An arginine on a helix, with an aspartate right beside it and others close by, was the most distinctive residue of this site on a DUF5655 domain-containing protein from Youngiibacter. The binder was an antibody Fv, numbered here sequentially along each chain rather than by an antibody numbering scheme. All structures and outcomes described were computed, and none was measured in the laboratory.

Target sequence: MDMLSADSLHRFFRADEGRVSLFCCIREAIGAFGDSNEQMGKSQISFGTRRKFAWVWMPVHTGKGRPEGCLVLTLSLRRKADSLRIAEAVEPYPGRWTTHIIISDARDIDDEVRGLIEEAYLLSK

Starting design: VH: EVKLLESGGGLVQPGGSQKLSCAASGFTSNSIIESWVRQAPGKGLEWIGEIIDDTSLKNYTPSLKDKFIISRDNAKNTLYLQMSKVRSEDTALYYCARYQSGKSEYWGQGTTLTVSS VL: DIVMTQAAFSNPVTLGTSASISCRSSKSLVDRYEIKRLYWYLQKPGQSPQLLIYQVSKRASGVPDRFSSSGSGTDFTLRISRVEAEDVGVYYCAQYIEKHFTFGGGTKLEIK

Structure prediction before any mutation:
């Protein structure tokens, strides 16, 4: 398991300790389902096994539903999930759903979100 | 099989300092949030504050933030509450609690701090 | 500052009947994209608190379905159908807003 360093996370999140903390909570939730590889891109951190299944990024605009300091958790699913936790879902190709969840506090990573993470993880293998 | 054990309570004089400990054992994953909650004799629950994961990000009840310091020793899997300038109203049973996942939350049995005159 | 208000005592109930416990918050938060962070805890005599309900209406692990909770705005209700002797204790509502937890004063459930 290749984890990004604390220094690189601080640089990526521009020293926002709250966002680093939220990212670490997301990482822990993903890690509960098994090994995956972290990869830092220009604007997102991805998690993958045979295929990438989760991405964490900072929204460009803040406001209602996207409070200051929040993160977006994006999951690759093969269905349109039916959950109030989903901020946006897009189907860029048939049977492939890009599913966005807003995480603004560690408590937002509840059993419903963990279930969606598990689904994405299992699909990636 | 999982267990949280508070310690470090006892009798303290007003104006003194005290450090409480909460040792975690039997957990197979790291906590997401660890917190301190107190209960004065015959009274209800009062949340003191929390520490979030390994980042040392801390949140406190606003009226208590200058008086209490929460910290963690990850090597010992132990949560701490440092208290300064204690007063008689700080007499209470002090619980630690640990949030692991969405609907799973664990509590210790508490340790009693008594502040005498 | 959020204040969570509960009556100190419920009406005493007969075993096997239903009980309701009310909680009122001083602040109403309505957000189309946020989870309402309202919780219910039970503290049985001589025991540590235990989580019953999170996110207004979701039961924690191991909590029987005779416990239910509802509410919106500032008013929330915990309902216990078919009250059993093991349900005796103090029930606390709590809300997590602005990065801190606030407990209500607690409501003691009494059996006739």
């Amino acid at each position: 398991m290749d984890m990004l360093s604390a220094d690189s996370l601080h640089r990526f999140f521009r020293a926002d300790e709250g966002r680093v903390s939220l990212f670490c909570c997301i990482r822990e939730a993903i890690g509960a389902f098994g090994d995956s590889n972290e990869q830092m891109g220009k604007s997102q951190i991805s998690f993958g096994t045979r295929r990438k299944f989760a991405w964490v990024w900072m929204p460009v605009h803040t406001g209602k539903g996207r409070p200051e300091g929040c993160l977006v958790l994006t999951l690759s699913l093969r269905r349109k999930a039916d959950s109030l936790r989903i901020a946006e879902a897009v189907e860029p190709y048939p049977g492939r759903w890009t599913t966005h969840i807003i995480i603004s506090d560690a408590r937002d990573i509840d059993d419903e979100v963990r279930g969606l993470i598990e689904e994405a993880y299992l699909l990636s293998k | 099989e999982v267990k949280l054990l508070e310690s470090g309570g006892g009798l303290v004089q007003p104006g003194g300092s005290q450090k409480l400990s909460c040792a975690a054992s039997g957990f197979t994953s790291n906590s997401i949030i660890e917190s301190w909650v107190r209960q004065a004799p015959g009274k209800g629950l009062e949340w003191i504050g929390e520490i979030i994961d390994d980042t040392s990000l801390k949140n406190y009840t606003p009226s208590l933030k200058d008086k209490f310091i929460i910290s963690r020793d990850n090597a010992k899997n132990t949560l701490y509450l440092q208290m300064s300038k204690v007063r008689s109203e700080d007499t209470a049973l002090y619980y630690c609690a640990r949030y692991q996942s969405g609907k799973s939350e664990y509590w210790g049995q508490g340790t009693t701090l008594t502040v005498s005159s | 500052d959020i204040v969570m208000t509960q009556a100190a005592f419920s009406n005493p109930v007969t075993l096997g009947t239903s009980a309701s416990i009310s909680c009122r918050s001083s602040k109403s938060l309505v957000d189309r994209y946020e989870i309402k962070r309202l919780y219910w805890y039970l503290q049985k005599p001589g025991q540590s608190p235990q989580l019953l309900i999170y996110q207004v209406s979701k039961r924690a692990s191991g909590v029987p379905d005779r416990f239910s909770s509802s509410g919106s705005g500032t008013d929330f209700t915990l309902r216990i159908s078919r009250v059993e002797a093991e349900d005796v204790g103090v029930y606390y509502c709590a809300q997590y807003i602005e990065k801190h937890f606030t407990f209500g004063g607690g409501t003691k459930l009494e059996i006739k």

In the starting model, that arginine, target Arg107, formed a salt bridge with heavy-chain Glu50 and lay against heavy-chain Ile33 and light-chain Tyr96. Its neighbour Asp108 paired with light-chain Arg37. Heavy-chain CDR-H1 and CDR-H2 met a second target helix, carrying Ser21, Cys24, Cys25 and Glu28, while light-chain CDR-L1 reached the target loops at Gly65 and Arg85. Each variant was made from, and compared with, the parent sequence, meaning the best design up to that point.

Mutating heavy-chain threonine 55 to leucine sharply reduced predicted binding. This CDR-H2 threonine had hydrogen-bonded to target Ser21 and rested against Ser21 and Cys24, whereas the variant could not be placed on the target with confidence. Leucine is larger and has no hydroxyl, so either crowding or the missing bond could have been responsible.

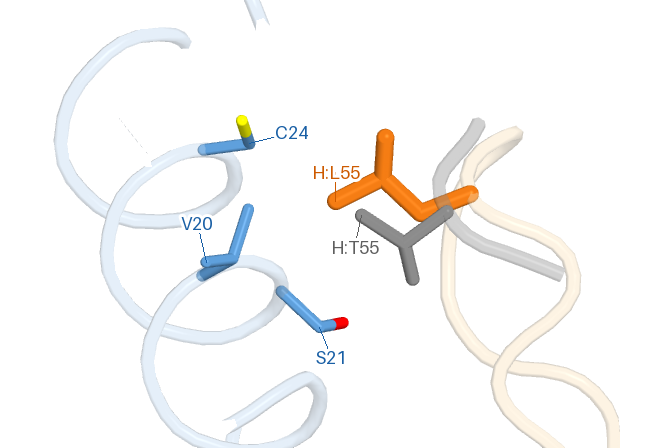
Heavy-chain threonine 55 to leucine, with the old side chain in gray, the new one in orange and target Val20, Ser21 and Cys24 in blue. In every panel, a dashed line is a polar contact in that particular model; the text goes by what most predictions agree on, which may be fewer bonds.

Light-chain tyrosine 96 to valine was expected to hurt. The CDR-L3 ring had lain against target Asp105 and Arg107, and with valine the binding mode became uncertain. A short aliphatic side chain probably could not replace the broad surface that tyrosine offers an arginine.

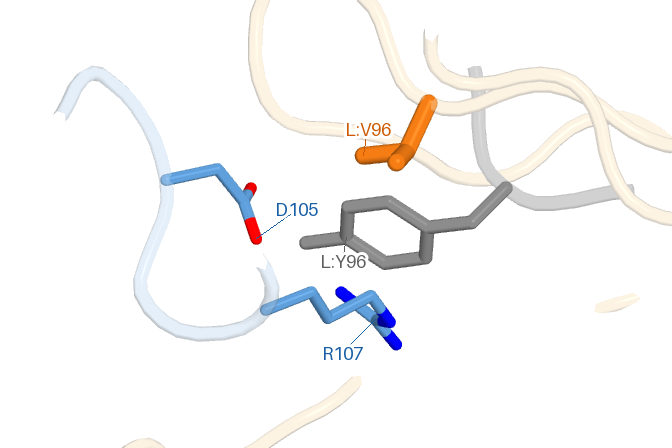
Light-chain tyrosine 96 to valine, beside target Asp105 and Arg107.

With heavy-chain threonine 55 changed to valine, the modelled interaction became much weaker, and no reliable complex emerged. Valine has nearly the shape of threonine, with a methyl in place of the hydroxyl. This suggested that the hydrogen bond to target Ser21 mattered, and that bulk alone did not explain the leucine result.

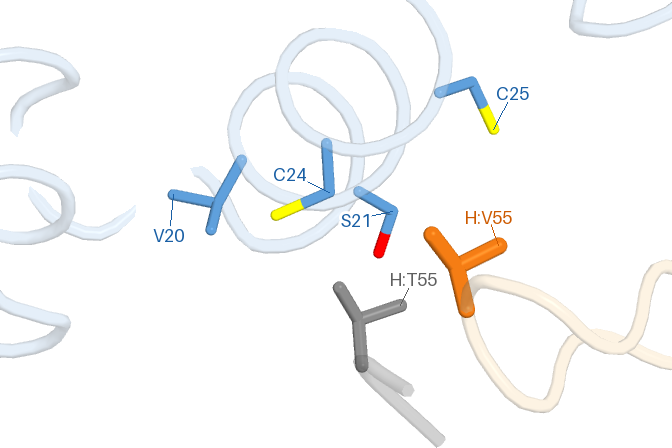
Heavy-chain threonine 55 to valine, with target Val20, Ser21, Cys24 and Cys25.

Heavy-chain threonine 55 to methionine, together with heavy-chain glycine 102 to lysine, greatly reduced predicted binding. Gly102 in CDR-H3 had only grazed target Ile109, Asp110 and Asp111. Lysine might seem suited to those acids, but the variant had no dependable placement. Methionine again removed the hydroxyl facing target Ser21, so the lysine could not be judged separately.

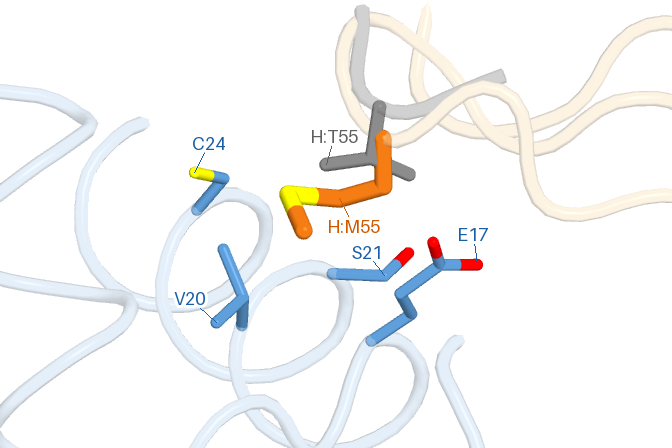
Heavy-chain threonine 55 to methionine, overlaid on the parent pose near target Glu17, Ser21 and Cys24.

The combination of heavy-chain threonine 55 to tyrosine, light-chain tyrosine 39 to glutamate and light-chain tyrosine 54 to histidine was expected to hurt badly. The light-chain tyrosines had made only marginal contact, with target Arg107 and Asp111 respectively. The variant's pose was unresolved, but a hydroxyl at the end of a long ring was unlikely to reproduce threonine's close approach to target Ser21.

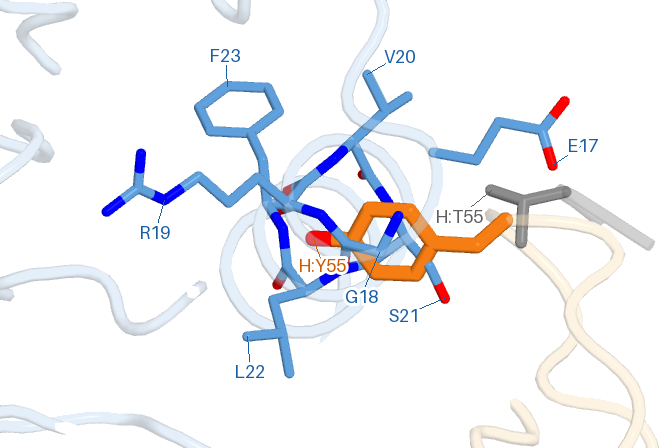
Heavy-chain threonine 55 to tyrosine, overlaid on the parent pose along target Glu17 to Phe23.

Pairing heavy-chain isoleucine 52 to leucine with light-chain tyrosine 96 to aspartate left the modelled interaction far weaker, with no trustworthy pose. Ile52 in CDR-H2 had merely brushed target Ser21, Cys25 and Ala106. Aspartate removed the ring from target Arg107 and risked repulsion from Asp105, a plausible cause, though not an isolated one.

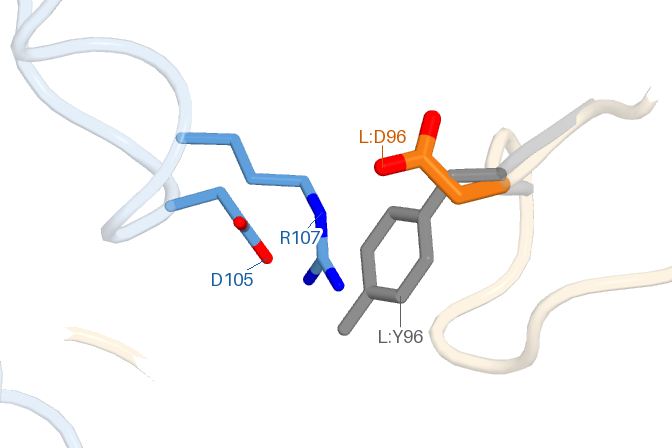
Light-chain tyrosine 96 to aspartate, overlaid on the parent pose beside target Asp105 and Arg107.

Heavy-chain leucine 57 to tyrosine improved predicted binding. The CDR-H2 leucine had touched only target Ser21, whereas tyrosine also covered Glu17 and Gly18, probably because glycine leaves a stretch of helix open to a flat ring. Light-chain Asp31 gained a hydrogen bond to the target Gly65 backbone, and light-chain Tyr33 reached target Ala87. Against this, heavy-chain Glu50 came near the like-charged target Asp105, heavy-chain Lys103 left target Asp111, and light-chain Lys58 lost its salt bridge to target Asp110. The variant became the parent sequence.

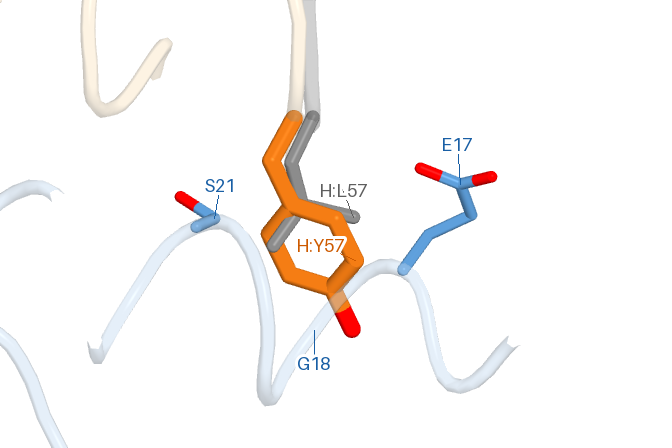
Heavy-chain leucine 57 to tyrosine, with target Glu17, Gly18 and Ser21.

Light-chain isoleucine 35 to tyrosine left predicted binding essentially unchanged. In the new parent sequence, this CDR-L1 isoleucine lay against target Arg85 and Asp108, and tyrosine kept only the Arg85 contact. The position apparently had room for a ring but gained nothing from it, and the mutation was not kept.

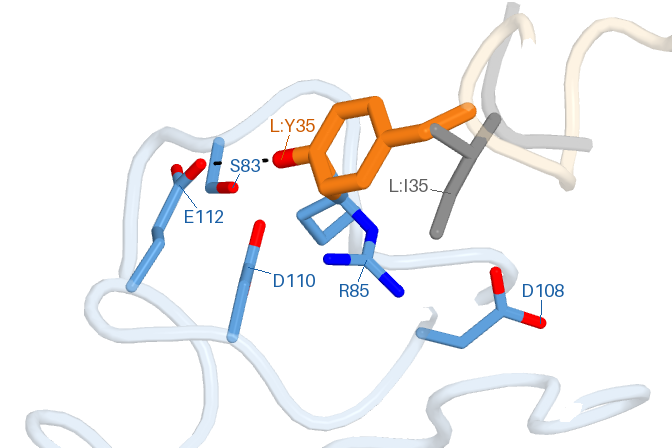
Light-chain isoleucine 35 to tyrosine, among target Ser83, Arg85, Asp108, Asp110 and Glu112.

Heavy-chain aspartate 53 to threonine, heavy-chain tyrosine 57 to asparagine and light-chain isoleucine 35 to glutamate together made the modelled interaction much weaker and the pose unreliable. Asp53 had had no consistent target partner. Asparagine gave up the ring spanning target Glu17, Gly18 and Ser21, while glutamate brought negative charge near target Asp108 as well as Arg85. Either could have contributed.

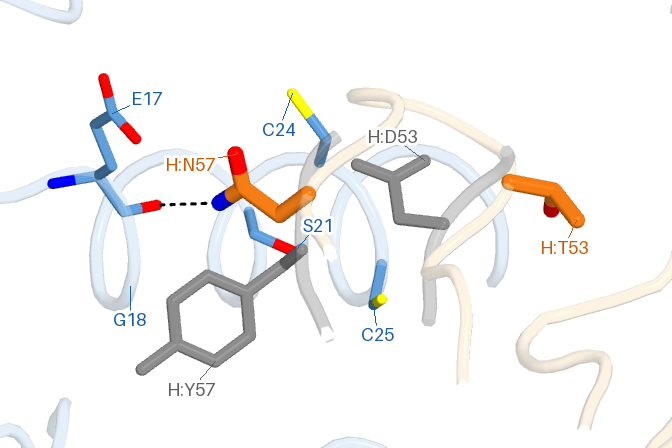
Heavy-chain tyrosine 57 to asparagine and aspartate 53 to threonine, with target Glu17, Gly18, Ser21, Cys24 and Cys25.

For heavy-chain tyrosine 57 to arginine, heavy-chain tyrosine 99 to histidine and light-chain arginine 37 to tyrosine, predicted binding fell steeply. Tyr99 in CDR-H3 had scarcely met target Arg107, but Arg37 had hydrogen-bonded to target Ser104 and paired with Asp108. Losing both that charge and the ring at heavy-chain position 57 may explain why no convincing complex formed in the model.

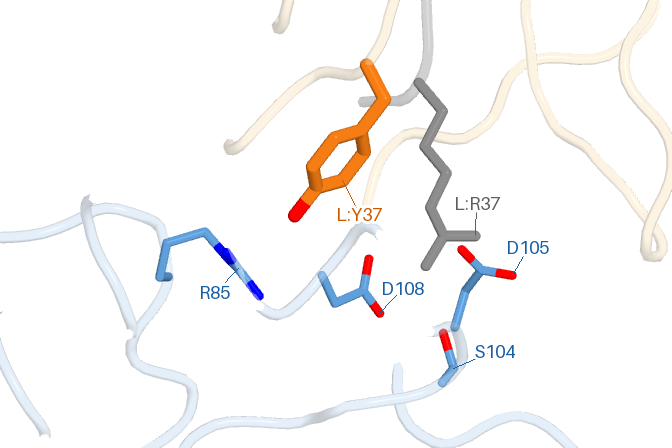
Light-chain arginine 37 to tyrosine, overlaid on the parent pose near target Arg85, Ser104, Asp105 and Asp108.

Light-chain arginine 37 to histidine, made alone, was expected to hurt severely and gave no settled binding mode. Histidine is shorter than arginine and mostly neutral, so it probably could not sustain the salt bridge to target Asp108 or reach Ser104. This variant isolated the importance of the arginine.

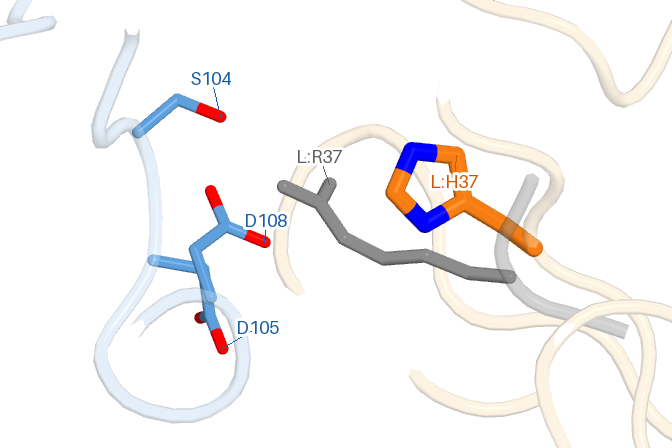
Light-chain arginine 37 to histidine, overlaid on the parent pose with target Ser104, Asp105 and Asp108.

When heavy-chain aspartate 54 was mutated to leucine, the modelled interaction became much stronger. The CDR-H2 aspartate had made no lasting contact, whereas leucine settled against target Cys24, Cys25 and Glu28. It probably helped by covering the nonpolar cysteines and by removing a negative charge near Glu28. Around target Arg107, heavy-chain Tyr99 gained contact and light-chain Tyr96 lost it, while light-chain Gln55 lost its hydrogen bond to target Asp110. Leu54 was carried forward.

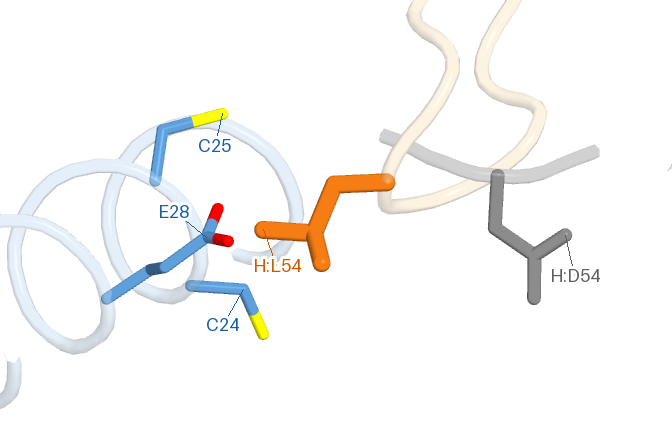
Heavy-chain aspartate 54 to leucine, with target Cys24, Cys25 and Glu28.

Heavy-chain tyrosine 57 to isoleucine with light-chain arginine 37 to phenylalanine strongly reduced predicted binding, leaving the pose in doubt. Isoleucine lacked the ring that had covered target Glu17 and Gly18, and phenylalanine could neither pair with Asp108 nor hydrogen-bond to Ser104. Both losses matched earlier variants, although their shares could not be separated.

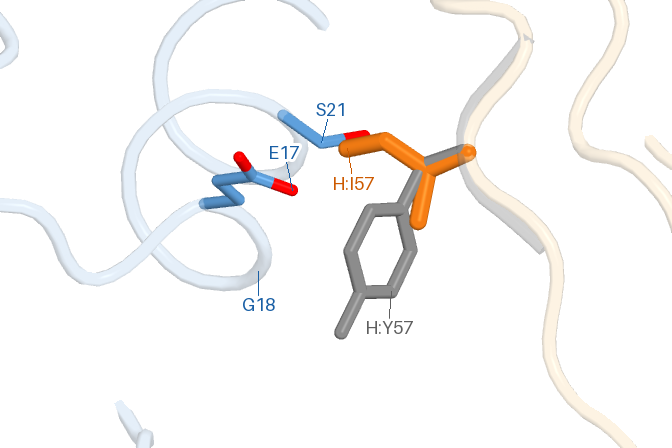
Heavy-chain tyrosine 57 to isoleucine, overlaid on the parent pose at target Glu17, Gly18 and Ser21.

A variant carrying heavy-chain isoleucine 52 to phenylalanine, light-chain lysine 58 to histidine and light-chain phenylalanine 101 to tyrosine was expected to hurt greatly. Phe52 pressed against target Ala106 and Arg107, His58 met Leu84 where lysine had skimmed Glu112, and Tyr101 kept the contact with Arg107. However, the antibody shifted, separating heavy-chain Leu54 from target Cys25 and light-chain Asp31 from target Gly65. The larger residues may have gained local contacts at the expense of the overall fit.

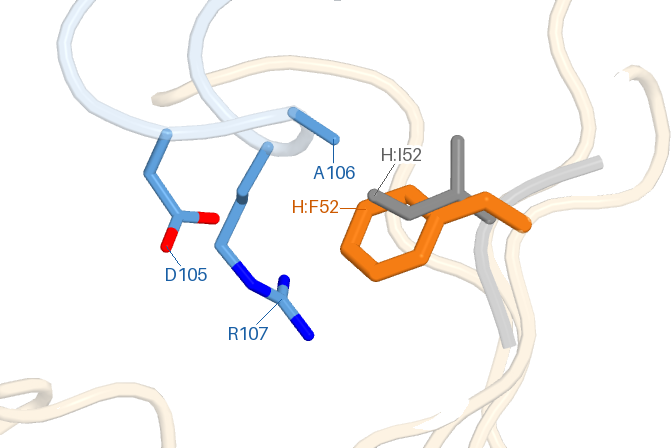
Heavy-chain isoleucine 52 to phenylalanine, with the parent binder overlaid on the new pose near target Asp105, Ala106 and Arg107.

Predicted binding improved with heavy-chain glycine 102 to proline and light-chain isoleucine 35 to proline. Pro102 lay against target Asp110, where glycine had had no regular partner, and Pro35 preserved the contacts with target Arg85 and Asp108. Light-chain Asp31 lost touch with target Gly65. Proline may also have steadied these loops, but neither mutation was tested alone. Both entered the parent sequence.

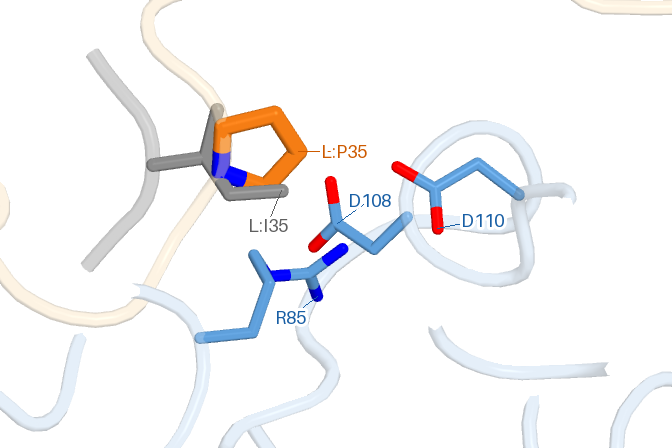
Light-chain isoleucine 35 to proline, with target Arg85, Asp108 and Asp110.

Heavy-chain isoleucine 33 to aspartate, heavy-chain leucine 54 to tyrosine and light-chain tyrosine 96 to aspartate made the modelled interaction far weaker, with no credible placement. Ile33 and Tyr96 had both flanked target Arg107 in this parent sequence, and Tyr96 had also hydrogen-bonded to target Asp105. Extra acids near Arg107 apparently did not make up for that packing, and tyrosine may have fitted the cysteine patch less well than leucine.

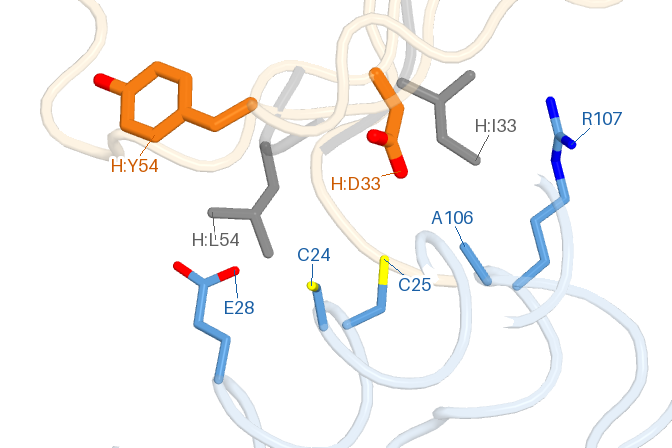
Heavy-chain leucine 54 to tyrosine and isoleucine 33 to aspartate, overlaid on the parent pose with target Cys24, Cys25, Glu28, Ala106 and Arg107.

Heavy-chain isoleucine 32 to alanine, light-chain glutamate 34 to leucine and light-chain glutamate 98 to glutamine were together expected to help. Glu34 in CDR-L1 had hydrogen-bonded to target Ser104 and touched Pro67 and Ile102, but sat near the like-charged Asp108. Leucine gave up the bond, shed the charge and nestled against Pro67, Ile102 and Ser104. Neither Ala32 nor Gln98 had a steady target contact. Light-chain Tyr33 reached target Ile102 and light-chain Lys99 paired with target Asp105, while heavy-chain Leu54 lost Cys25. Leu34 offered the most direct explanation, though it was not isolated, and all three mutations were kept.

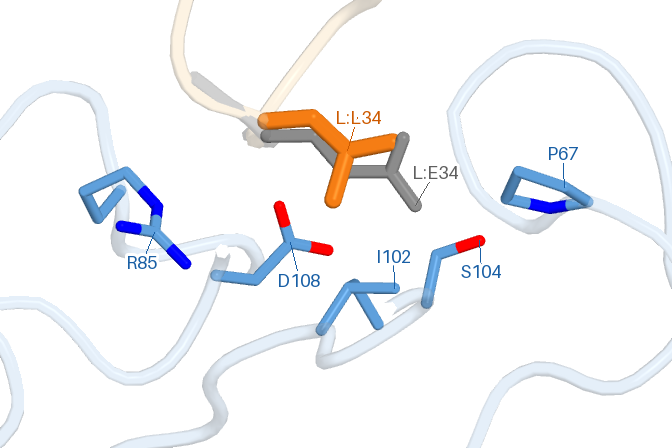
Light-chain glutamate 34 to leucine, with target Pro67, Arg85, Ile102, Ser104 and Asp108.

That variant was the best overall, with a confidently modelled interface and predicted binding far above that of the starting design. It carried heavy-chain Ala32, Leu54, Tyr57 and Pro102, and light-chain Leu34, Pro35 and Gln98.

Final design: VH: EVKLLESGGGLVQPGGSQKLSCAASGFTSNSAIESWVRQAPGKGLEWIGEIIDLTSYKNYTPSLKDKFIISRDNAKNTLYLQMSKVRSEDTALYYCARYQSPKSEYWGQGTTLTVSS VL: DIVMTQAAFSNPVTLGTSASISCRSSKSLVDRYLPKRLYWYLQKPGQSPQLLIYQVSKRASGVPDRFSSSGSGTDFTLRISRVEAEDVGVYYCAQYIQKHFTFGGGTKLEIK

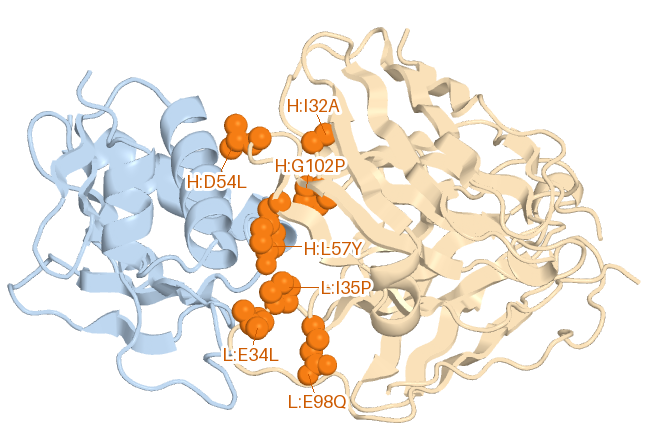
The whole final complex, with the target in pale blue, the binder in pale orange and the side chains that differ from the start as orange spheres.

Along the target helix from Glu17 to Glu28, the predictions favored a precise CDR-H2 arrangement: leucine at heavy-chain 54 against Cys24, threonine at 55 bonding to Ser21, and tyrosine at 57 over Glu17 and Gly18. Around target Arg107, the best model kept the heavy-chain Glu50 salt bridge and packing from heavy-chain Ile33 and Tyr99 and light-chain Phe101. The neighbouring target acids favored arginine at light-chain 37 for Asp108 and tyrosine at light-chain 96 for Asp105, which light-chain Lys99 also engaged. With less certain individual credit, the predictions favored nonpolar contact with target Pro67 and Ile102 from light-chain 34, and prolines at light-chain 35 and heavy-chain 102.

They disfavored replacing heavy-chain Thr55, even with a residue of the same shape, removing the charge of light-chain Arg37, or giving up the rings at heavy-chain 57 and light-chain 96. Every variant that added an acidic residue also fared poorly in the models, although each carried other mutations, so new negative charge near this aspartate-rich site appeared best avoided.